Side-chain swaps in a minibinder against LSm5

The target is the tetrapod U6 snRNA-associated Sm-like protein LSm5, a subunit of the RNA-binding LSm rings. The site lies mostly on its strands, where hydrophobic side chains mix with acidic and amide ones, and extends to nearby loops and a helix.

Target sequence: MAANATTNPSQLLPLELVDKCIGSRIHIVMKSDKEIVGTLLGFDDFVNMVLEDVTEFEITPEGRRITKLDQILLNGNNITMLVPGGEGPEV

Starting binder, 91 residues: SLSEAALAELVADIREAGRLERQPNVDFGAVREVIRRLLAFAKRHKRDPEIFRVTKGFLRHQVDRLARKHGPGHPNVQALRRLVEDFFAAQ

Folding the sequences together gives this model.
Amino acid sequence: MAANATTNPSQLLPLELVDKCIGSRIHIVMKSDKEIVGTLLGFDDFVNMVLEDVTEFEITPEGRRITKLDQILLNGNNITMLVPGGEGPEV
Amino acid sequence: SLSEAALAELVADIREAGRLERQPNVDFGAVREVIRRLLAFAKRHKRDPEIFRVTKGFLRHQVDRLARKHGPGHPNVQALRRLVEDFFAAQ
């Protein structure tokens, strides 16, 4: 089940779901044409995240571009959707 | 803005904190020392709101996880919570 960036009264708070992902792979869909998969190390109340072992996928008309990053601090404002345990888009 | 060196320092401490808290028999002395390093890190970077907030969020969530595992009344958990909350209340 994908994590929702907005609070829903009938469901668990998004921060509680993100907390359960600490130490695990998480798939992040950005507002841009980028998707990120990485190990979630920590986050704040605005869902700014520290990730490691990151793979960034950019979807272009010419195909997929893949970038590897050791660590990033991801701004929560750029996130559309969170997917626990995702491997990213299919190759 | 967070430099690569600052991010690497944060990641190393977060990883160590996670490792310690997942041990079957948690060494609360070691956990406290990592928390003190993270608090000092937050103080050095208090002018960077993203790093300050992420570090604060991680520490609060870590103490919450320890409270769930060991009980909120556990003396070492209470001492760690006071350490974290007193620090951030003074900022």
């Amino acid at each position: 089940m994908a994590a929702n960036a907005t609070t829903n009264p009938s469901q668990l708070l998004p921060l509680e779901l993100v907390d359960k992902c600490i130490g695990s792979r998480i798939h992040i869909v950005m507002k841009s044409d980028k998707e990120i998969v990485g190990t979630l190390l920590g986050f704040d109340d605005f869902v700014n995240m520290v990730l490691e072992d990151v793979t960034e996928f950019e979807i272009t008309p010419e195909g997929r571009r893949i970038t590897k990053l050791d660590q990033i601090l991801l701004n929560g404002n750029n996130i559309t959707m969170l997917v626990p345990g995702g491997e990213g888009p299919e190759v | 803005s967070l430099s690569e060196a600052a991010l690497a320092e944060l990641v190393a401490d977060i990883r160590e904190a996670g490792r310690l808290e997942r041990q079957p028999n948690v060494d609360f002395g070691a956990v406290r020392e990592v928390i003190r390093r993270l608090l000092a890190f937050a103080k050095r970077h208090k002018r960077d709101p993203e790093i300050f907030r992420v570090t604060k969020g991680f520490l609060r969530h870590q103490v919450d996880r320890l409270a769930r595992k060991h009980g909120p009344g556990h003396p070492n958990v209470q001492a760690l919570r006071r350490l974290v909350e007193d620090f951030f209340a003074a900022q």

All structures and outcomes here come from computation, and none is measured by experiment. Each round makes one or two swaps in the reference, the best design so far, and only an improvement is carried forward.

Round 1 tries V11R in the binder's first helix, where valine rests against target L41 and Q71. With this swap, the binder is predicted to bind less strongly. The variant has no reliable modelled placement, but a long, charged side chain plausibly suits the surface of L41 poorly.

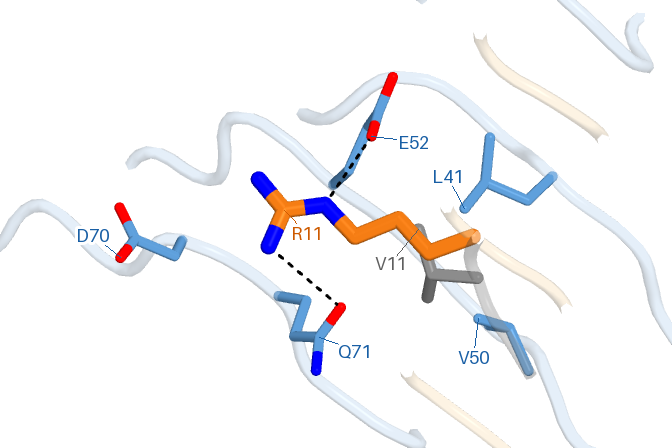
V11R near target L41, V50 and Q71, with the old side chain gray, the new one orange and target residues blue. Dashes in these pictures mark polar contacts in a single prediction; some don't hold up in repeat predictions, and the text doesn't count them.

Round 2 makes L7H in the same helix, replacing a leucine that touches target Q71 and I72. Relative to the reference, L7H is expected to bind worse. Its contacts cannot be assigned with confidence, though a polar ring may be a poor substitute for leucine's hydrophobic packing.

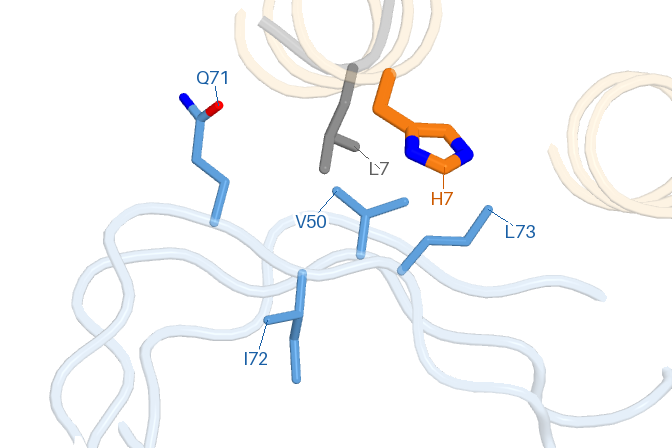
L7H beside target Q71, I72 and L73.

Round 3 changes the binder by V31A, in the second helix, where valine has no consistent contact with the target. The computed result is no net effect on binding. Alanine makes no lasting contact either, which probably explains why, and the starting design remains the reference.

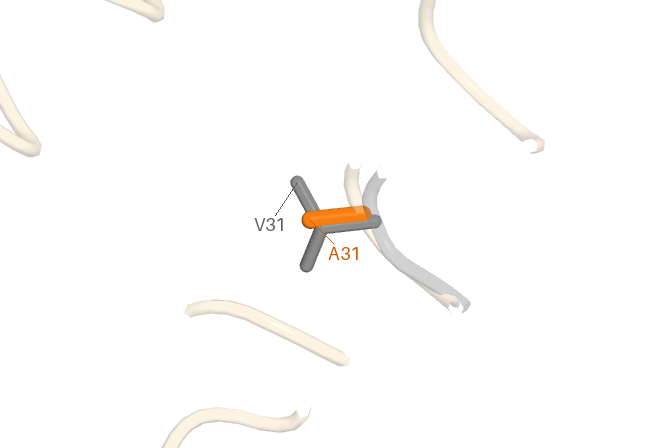
V31A, with no target residue near enough to be drawn.

Round 4 brings R53S to the third helix, where arginine lies against target F46. The swap greatly enhances predicted affinity and is carried forward. Serine hydrogen-bonds to target D44, while binder E50 gains packing against target N75 and binder V54 loses it against target N48. A short hydrogen-bond donor seems to fit here better than a long one, even though arginine's charge might look attractive near an aspartate.

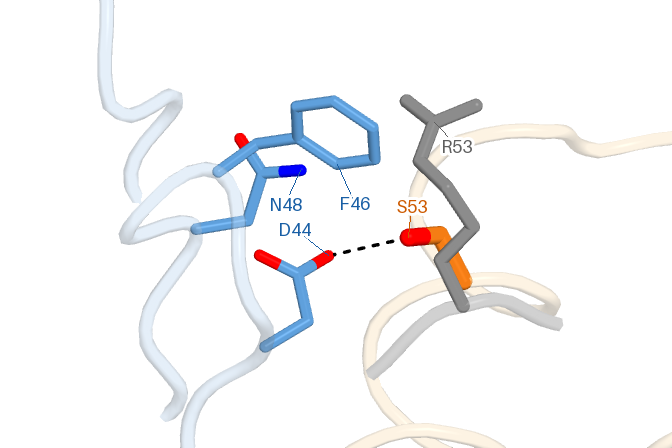
R53S among target D44, F46 and N48.

Round 5 tests V54F next door, where valine contacts target F43, V50 and L73. With phenylalanine, the binder is expected to bind about as strongly, so valine stays. The ring also reaches target G42, D44, N48 and M49, but binder E50 loses its hold on target N75. The gains and losses may cancel.

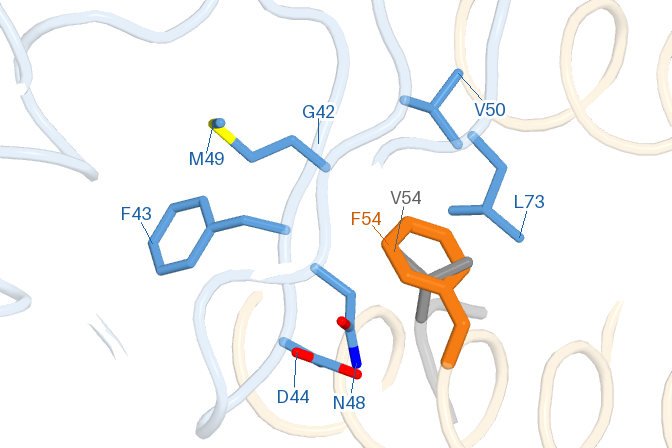
V54F against target F43, N48, M49, V50 and L73.

Round 6 combines V11K/R68K. The valine touches target L41 and Q71, and the arginine, in the third helix, forms a salt bridge with target D19. Relative to the reference, the pair is predicted to bind far worse. No dependable complex emerges. Charge at binder position 11 is the likelier cause, given round 1, but R68K is not tested alone.

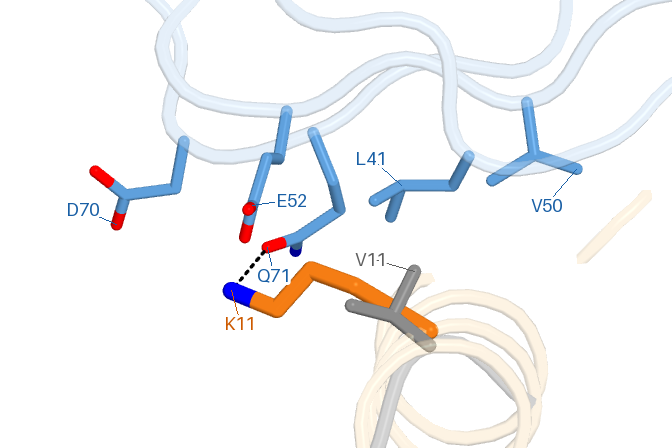
V11K near target L41, V50 and Q71.

Round 7 changes the third helix by H61Y, where histidine leans on target F43. What follows for modelled binding is a large impairment. Tyrosine keeps that contact and both touches and hydrogen-bonds to target D19, while binder E50 parts from target N75 and binder L7 from target V50. The longer ring may shift the binder at a cost that its new contacts cannot repay.

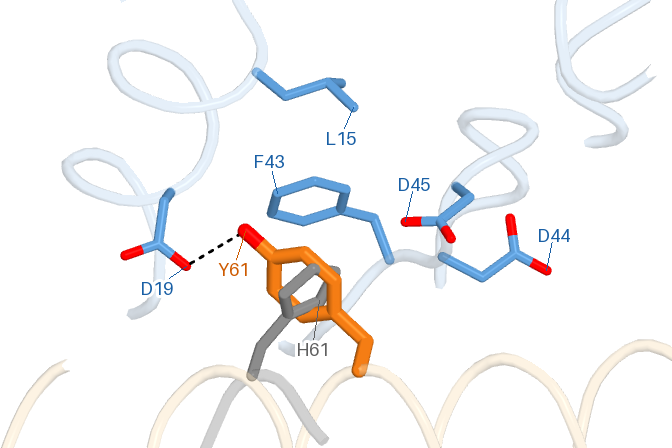
H61Y with target D19, F43 and D44.

Round 8 tries V54S, replacing the valine that meets target F43, V50 and L73. The swap sharply reduces predicted affinity. Serine hydrogen-bonds to target N48, but the hydrophobic contacts at this position disappear, as does the bond from binder S53 to target D44. Together with round 5, this suggests that position 54 needs a nonpolar side chain more than a particular size.

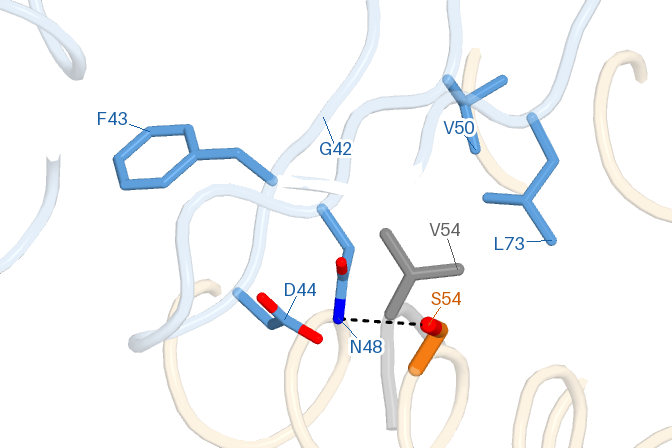
V54S among target F43, N48, V50 and L73.

Round 9 pairs L7E/I14V in the first helix. In the current reference, the leucine contacts target V50, Q71, I72 and L73, and the isoleucine contacts target L41. With these swaps, the binder is predicted to bind much less strongly. Its position on the target becomes uncertain. Burying a carboxylate is probably costly, and shortening the isoleucine could add to the loss.

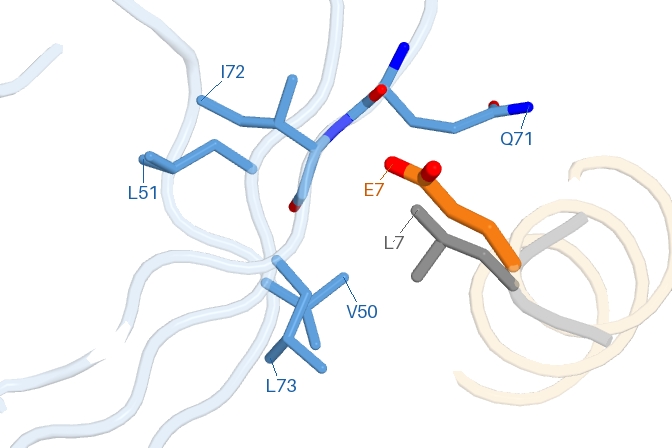
L7E, overlaid on the earlier design's pose, near target V50, Q71, I72 and L73.

Round 10 makes A8S/H61F. The alanine, in the first helix, only grazes target Q71, and the histidine rests on target F43. Relative to the reference, this variant is expected to bind far worse. Yet serine hydrogen-bonds to target Q71, and phenylalanine contacts target F43, D44 and D45. These contacts do not explain the loss, although round 7 casts suspicion on replacing the histidine.

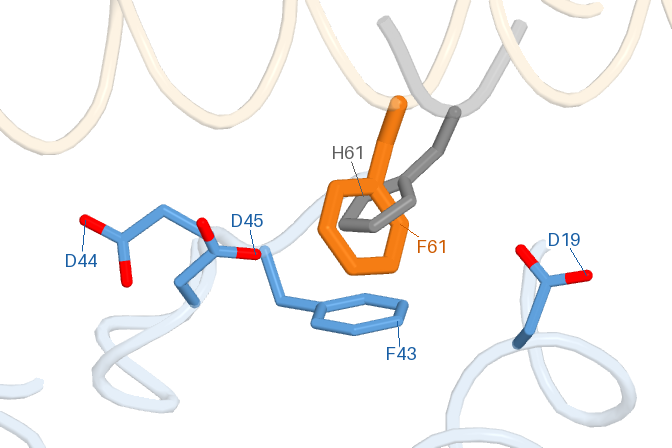
H61F beside target F43, D44 and D45.

Round 11 changes the third helix by G57A, where glycine sits just within reach of target F43 and D44. No net effect on binding is predicted, and glycine is retained. The added methyl group meets target D44, while binder V54 trades target F43 for D44 and N48. There appears to be room for a small side chain, but little reward.

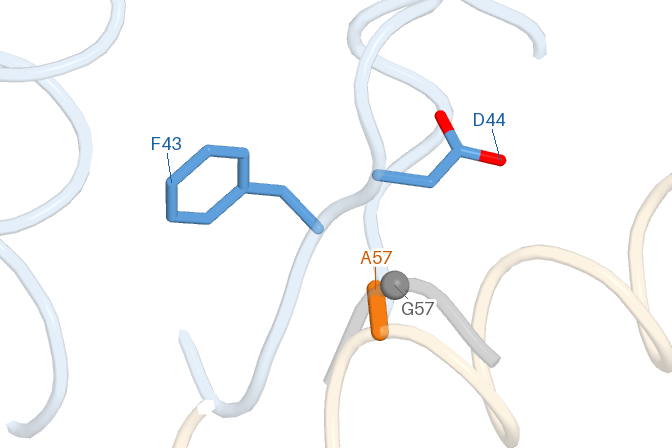
G57A facing target F43 and D44.

Round 12 applies S53R/H61L to the serine that bonds to target D44 and the histidine that touches target F43. The pair greatly reduces computed affinity. Arginine returns to target F46, leucine contacts target F43 and D44, and binder E50 lets go of target N75. Undoing round 4 could account for the loss, so leucine's own effect is unknown.

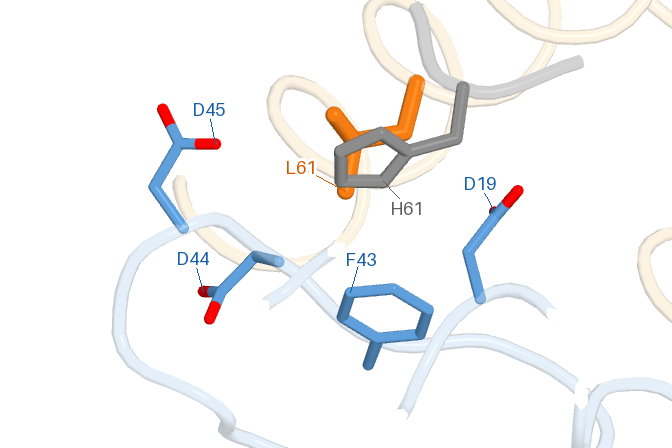
H61L near target D19, F43 and D44.

Round 13 tries R15K/E50V. The arginine, in the first helix, forms a salt bridge with target E52. The glutamate, in the third, touches target L73 and N75 and hydrogen-bonds to the latter. With both swaps, the binder is predicted to bind more strongly, and it becomes the reference. Lysine keeps the salt bridge and also packs against target E52, while valine meets target N48 and L73. Binder L2 and I51 now contact L73 too. A more hydrophobic surround for that target leucine may help, though neither swap can be credited alone.

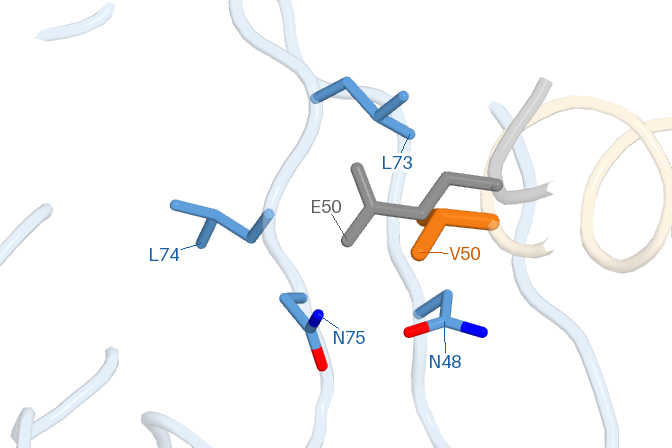
E50V beside target N48, L73 and N75.

Round 14 makes V50I at the new binder valine, which touches target N48 and L73. Relative to the reference, V50I is expected to bind about the same, and valine stays. Isoleucine has the same partners, so its extra carbon seems to add little.

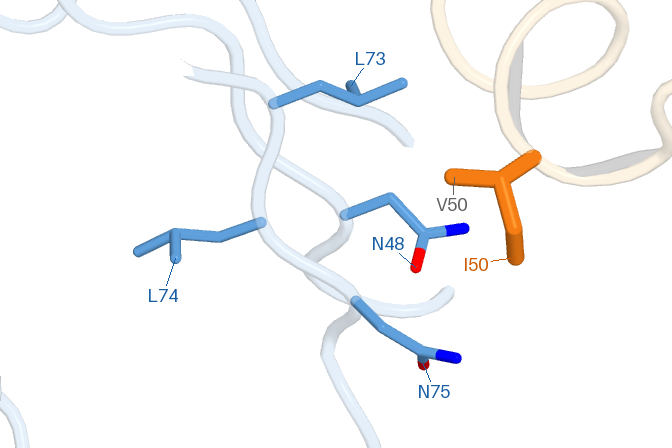
Binder V50I beside target N48, L73 and N75.

Round 15 changes the first helix by L10S, at a leucine that only brushes target V50. The predicted consequence is a large impairment of binding. Serine has no stable target contact, and the third helix rearranges its contacts: binder F58 gains target L41 and G42, but binder I51 loses target L73, and binder V54 loses target F43 and a backbone hydrogen bond with target D44. The leucine may help hold the binder's helices in position, a role that its direct contacts would not reveal.

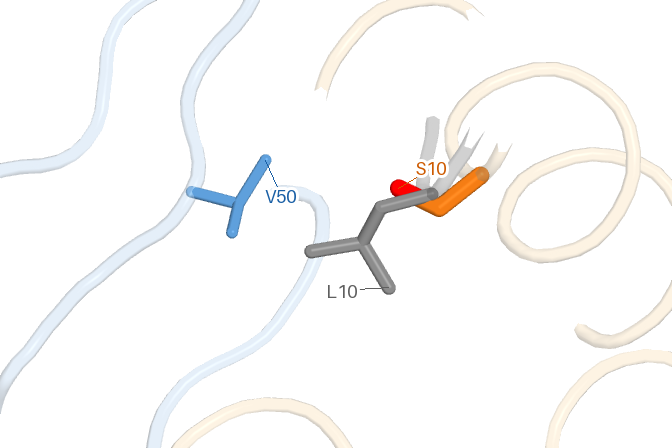
L10S near target V50.

Round 16 tests I51A in the third helix, where isoleucine presses on target L73. The swap enhances predicted affinity and joins the reference. Alanine hardly reaches L73, but binder I14, K15 and V50 gain contacts with target V50, L41 and N75, respectively. Removing bulk probably lets the rest of the interface settle more closely.

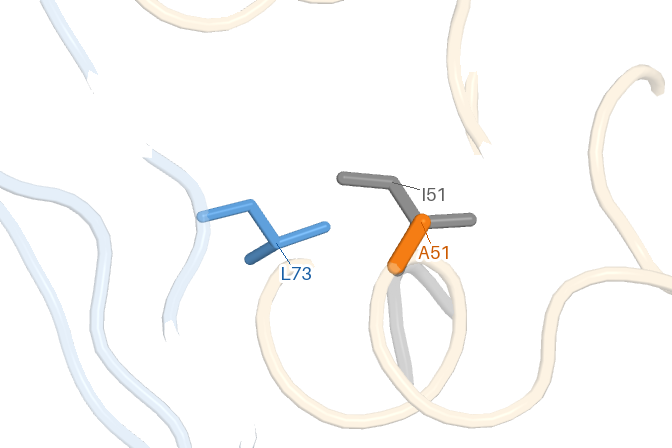
I51A next to target L73.

Round 17 combines L2F/F58R. The leucine, in the binder's opening loop, lies on target L73, and the phenylalanine, in the third helix, skims target L41, G42 and F43. With this pair, the binder is expected to bind about as strongly, so neither swap is kept. The new phenylalanine still touches target L73, and arginine contacts target G42 and hydrogen-bonds to the backbone of target L41. Binder I14 and K15 lose the contacts gained in round 16, which may offset any benefit.

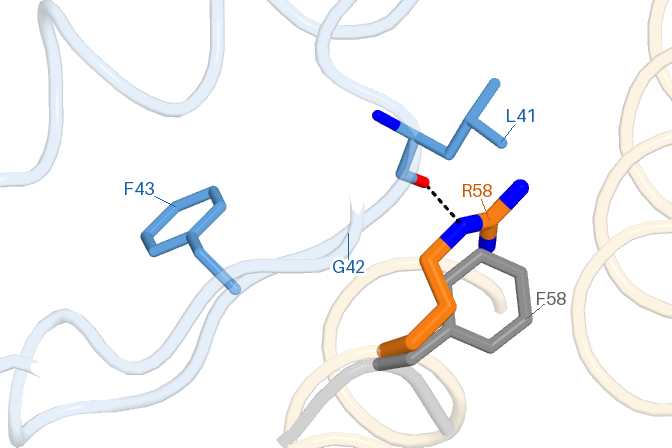
F58R along target L41, G42 and F43.

Round 18 makes A8T/K15H. The alanine has only slight contact with target Q71, while the lysine lies against target L41 and E52 and forms a salt bridge with the latter. Relative to the reference, predicted binding is about the same, and the pair is set aside. Threonine hydrogen-bonds to target Q71 and histidine to target E52, but the lysine's salt bridge goes, as does the one between binder R65 and target D19. The exchange of polar contacts may be roughly even.

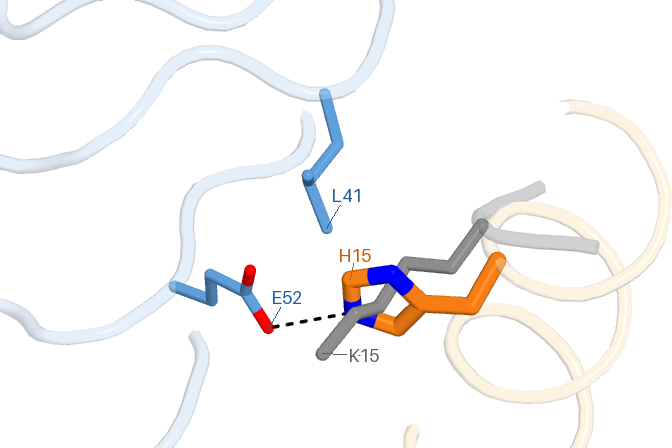
K15H with target L41 and E52.

Round 19 changes the binder by G57N, at the glycine lightly touching target F43 and D44. What follows for computed binding is impairment. Asparagine packs against both and hydrogen-bonds to the backbone of F43, but binder V54 loses its contact with target F43 and its backbone hydrogen bond with target D44. Since alanine is tolerated, the larger, polar amide probably crowds this close approach.

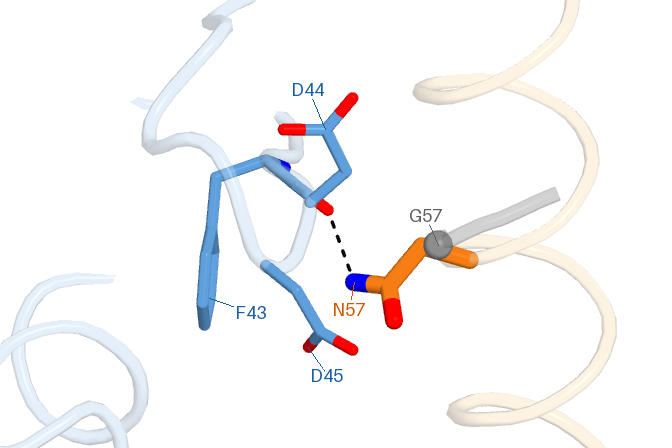
G57N facing target F43, D44 and D45.

The best design overall is the reference from round 16, carrying R15K/E50V/I51A/R53S. It is predicted to bind far better than the start, and its interface is modelled with confidence.

Final sequence: SLSEAALAELVADIKEAGRLERQPNVDFGAVREVIRRLLAFAKRHKRDPVAFSVTKGFLRHQVDRLARKHGPGHPNVQALRRLVEDFFAAQ

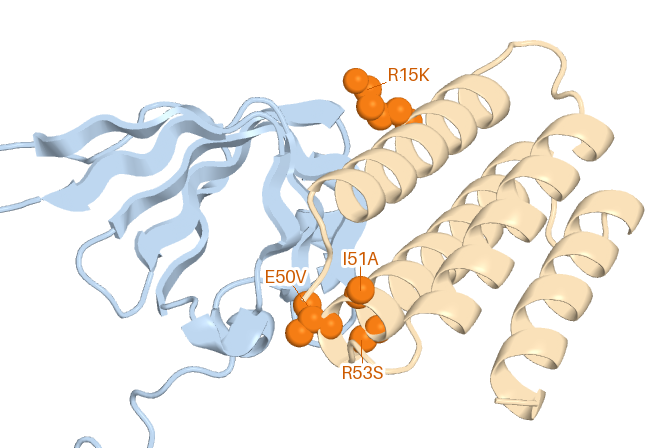
The whole final complex, with the target pale blue, the binder pale orange and the side chains of R15K/E50V/I51A/R53S as orange spheres.

For LSm5, the predictions favor a hydrophobic face built from two helices. Binder L7, V11 and I14 cover target L41, V50, Q71 and I72, with binder L10 apparently supporting them. On the third helix, binder position 54 needs a nonpolar side chain against target F43, V50 and L73, and valine and phenylalanine both serve. Valine or isoleucine suits binder position 50 beside target L73. The neighboring binder positions do well when small: alanine at 51, serine at 53 to bond with target D44, and glycine or alanine at 57.

Around that face, the predictions favor keeping binder H61 on target F43. The best design also pairs binder K15 with target E52, and binder R65 and R68 with target D19, although no round isolates the value of these salt bridges. The changes to avoid in the binder are charged or polar side chains at 7, 10, 11 and 54, arginine at 53, asparagine at 57, and tyrosine or possibly other replacements at 61. An added hydrogen bond does not by itself improve predicted binding, so judge each swap by what happens across the whole interface.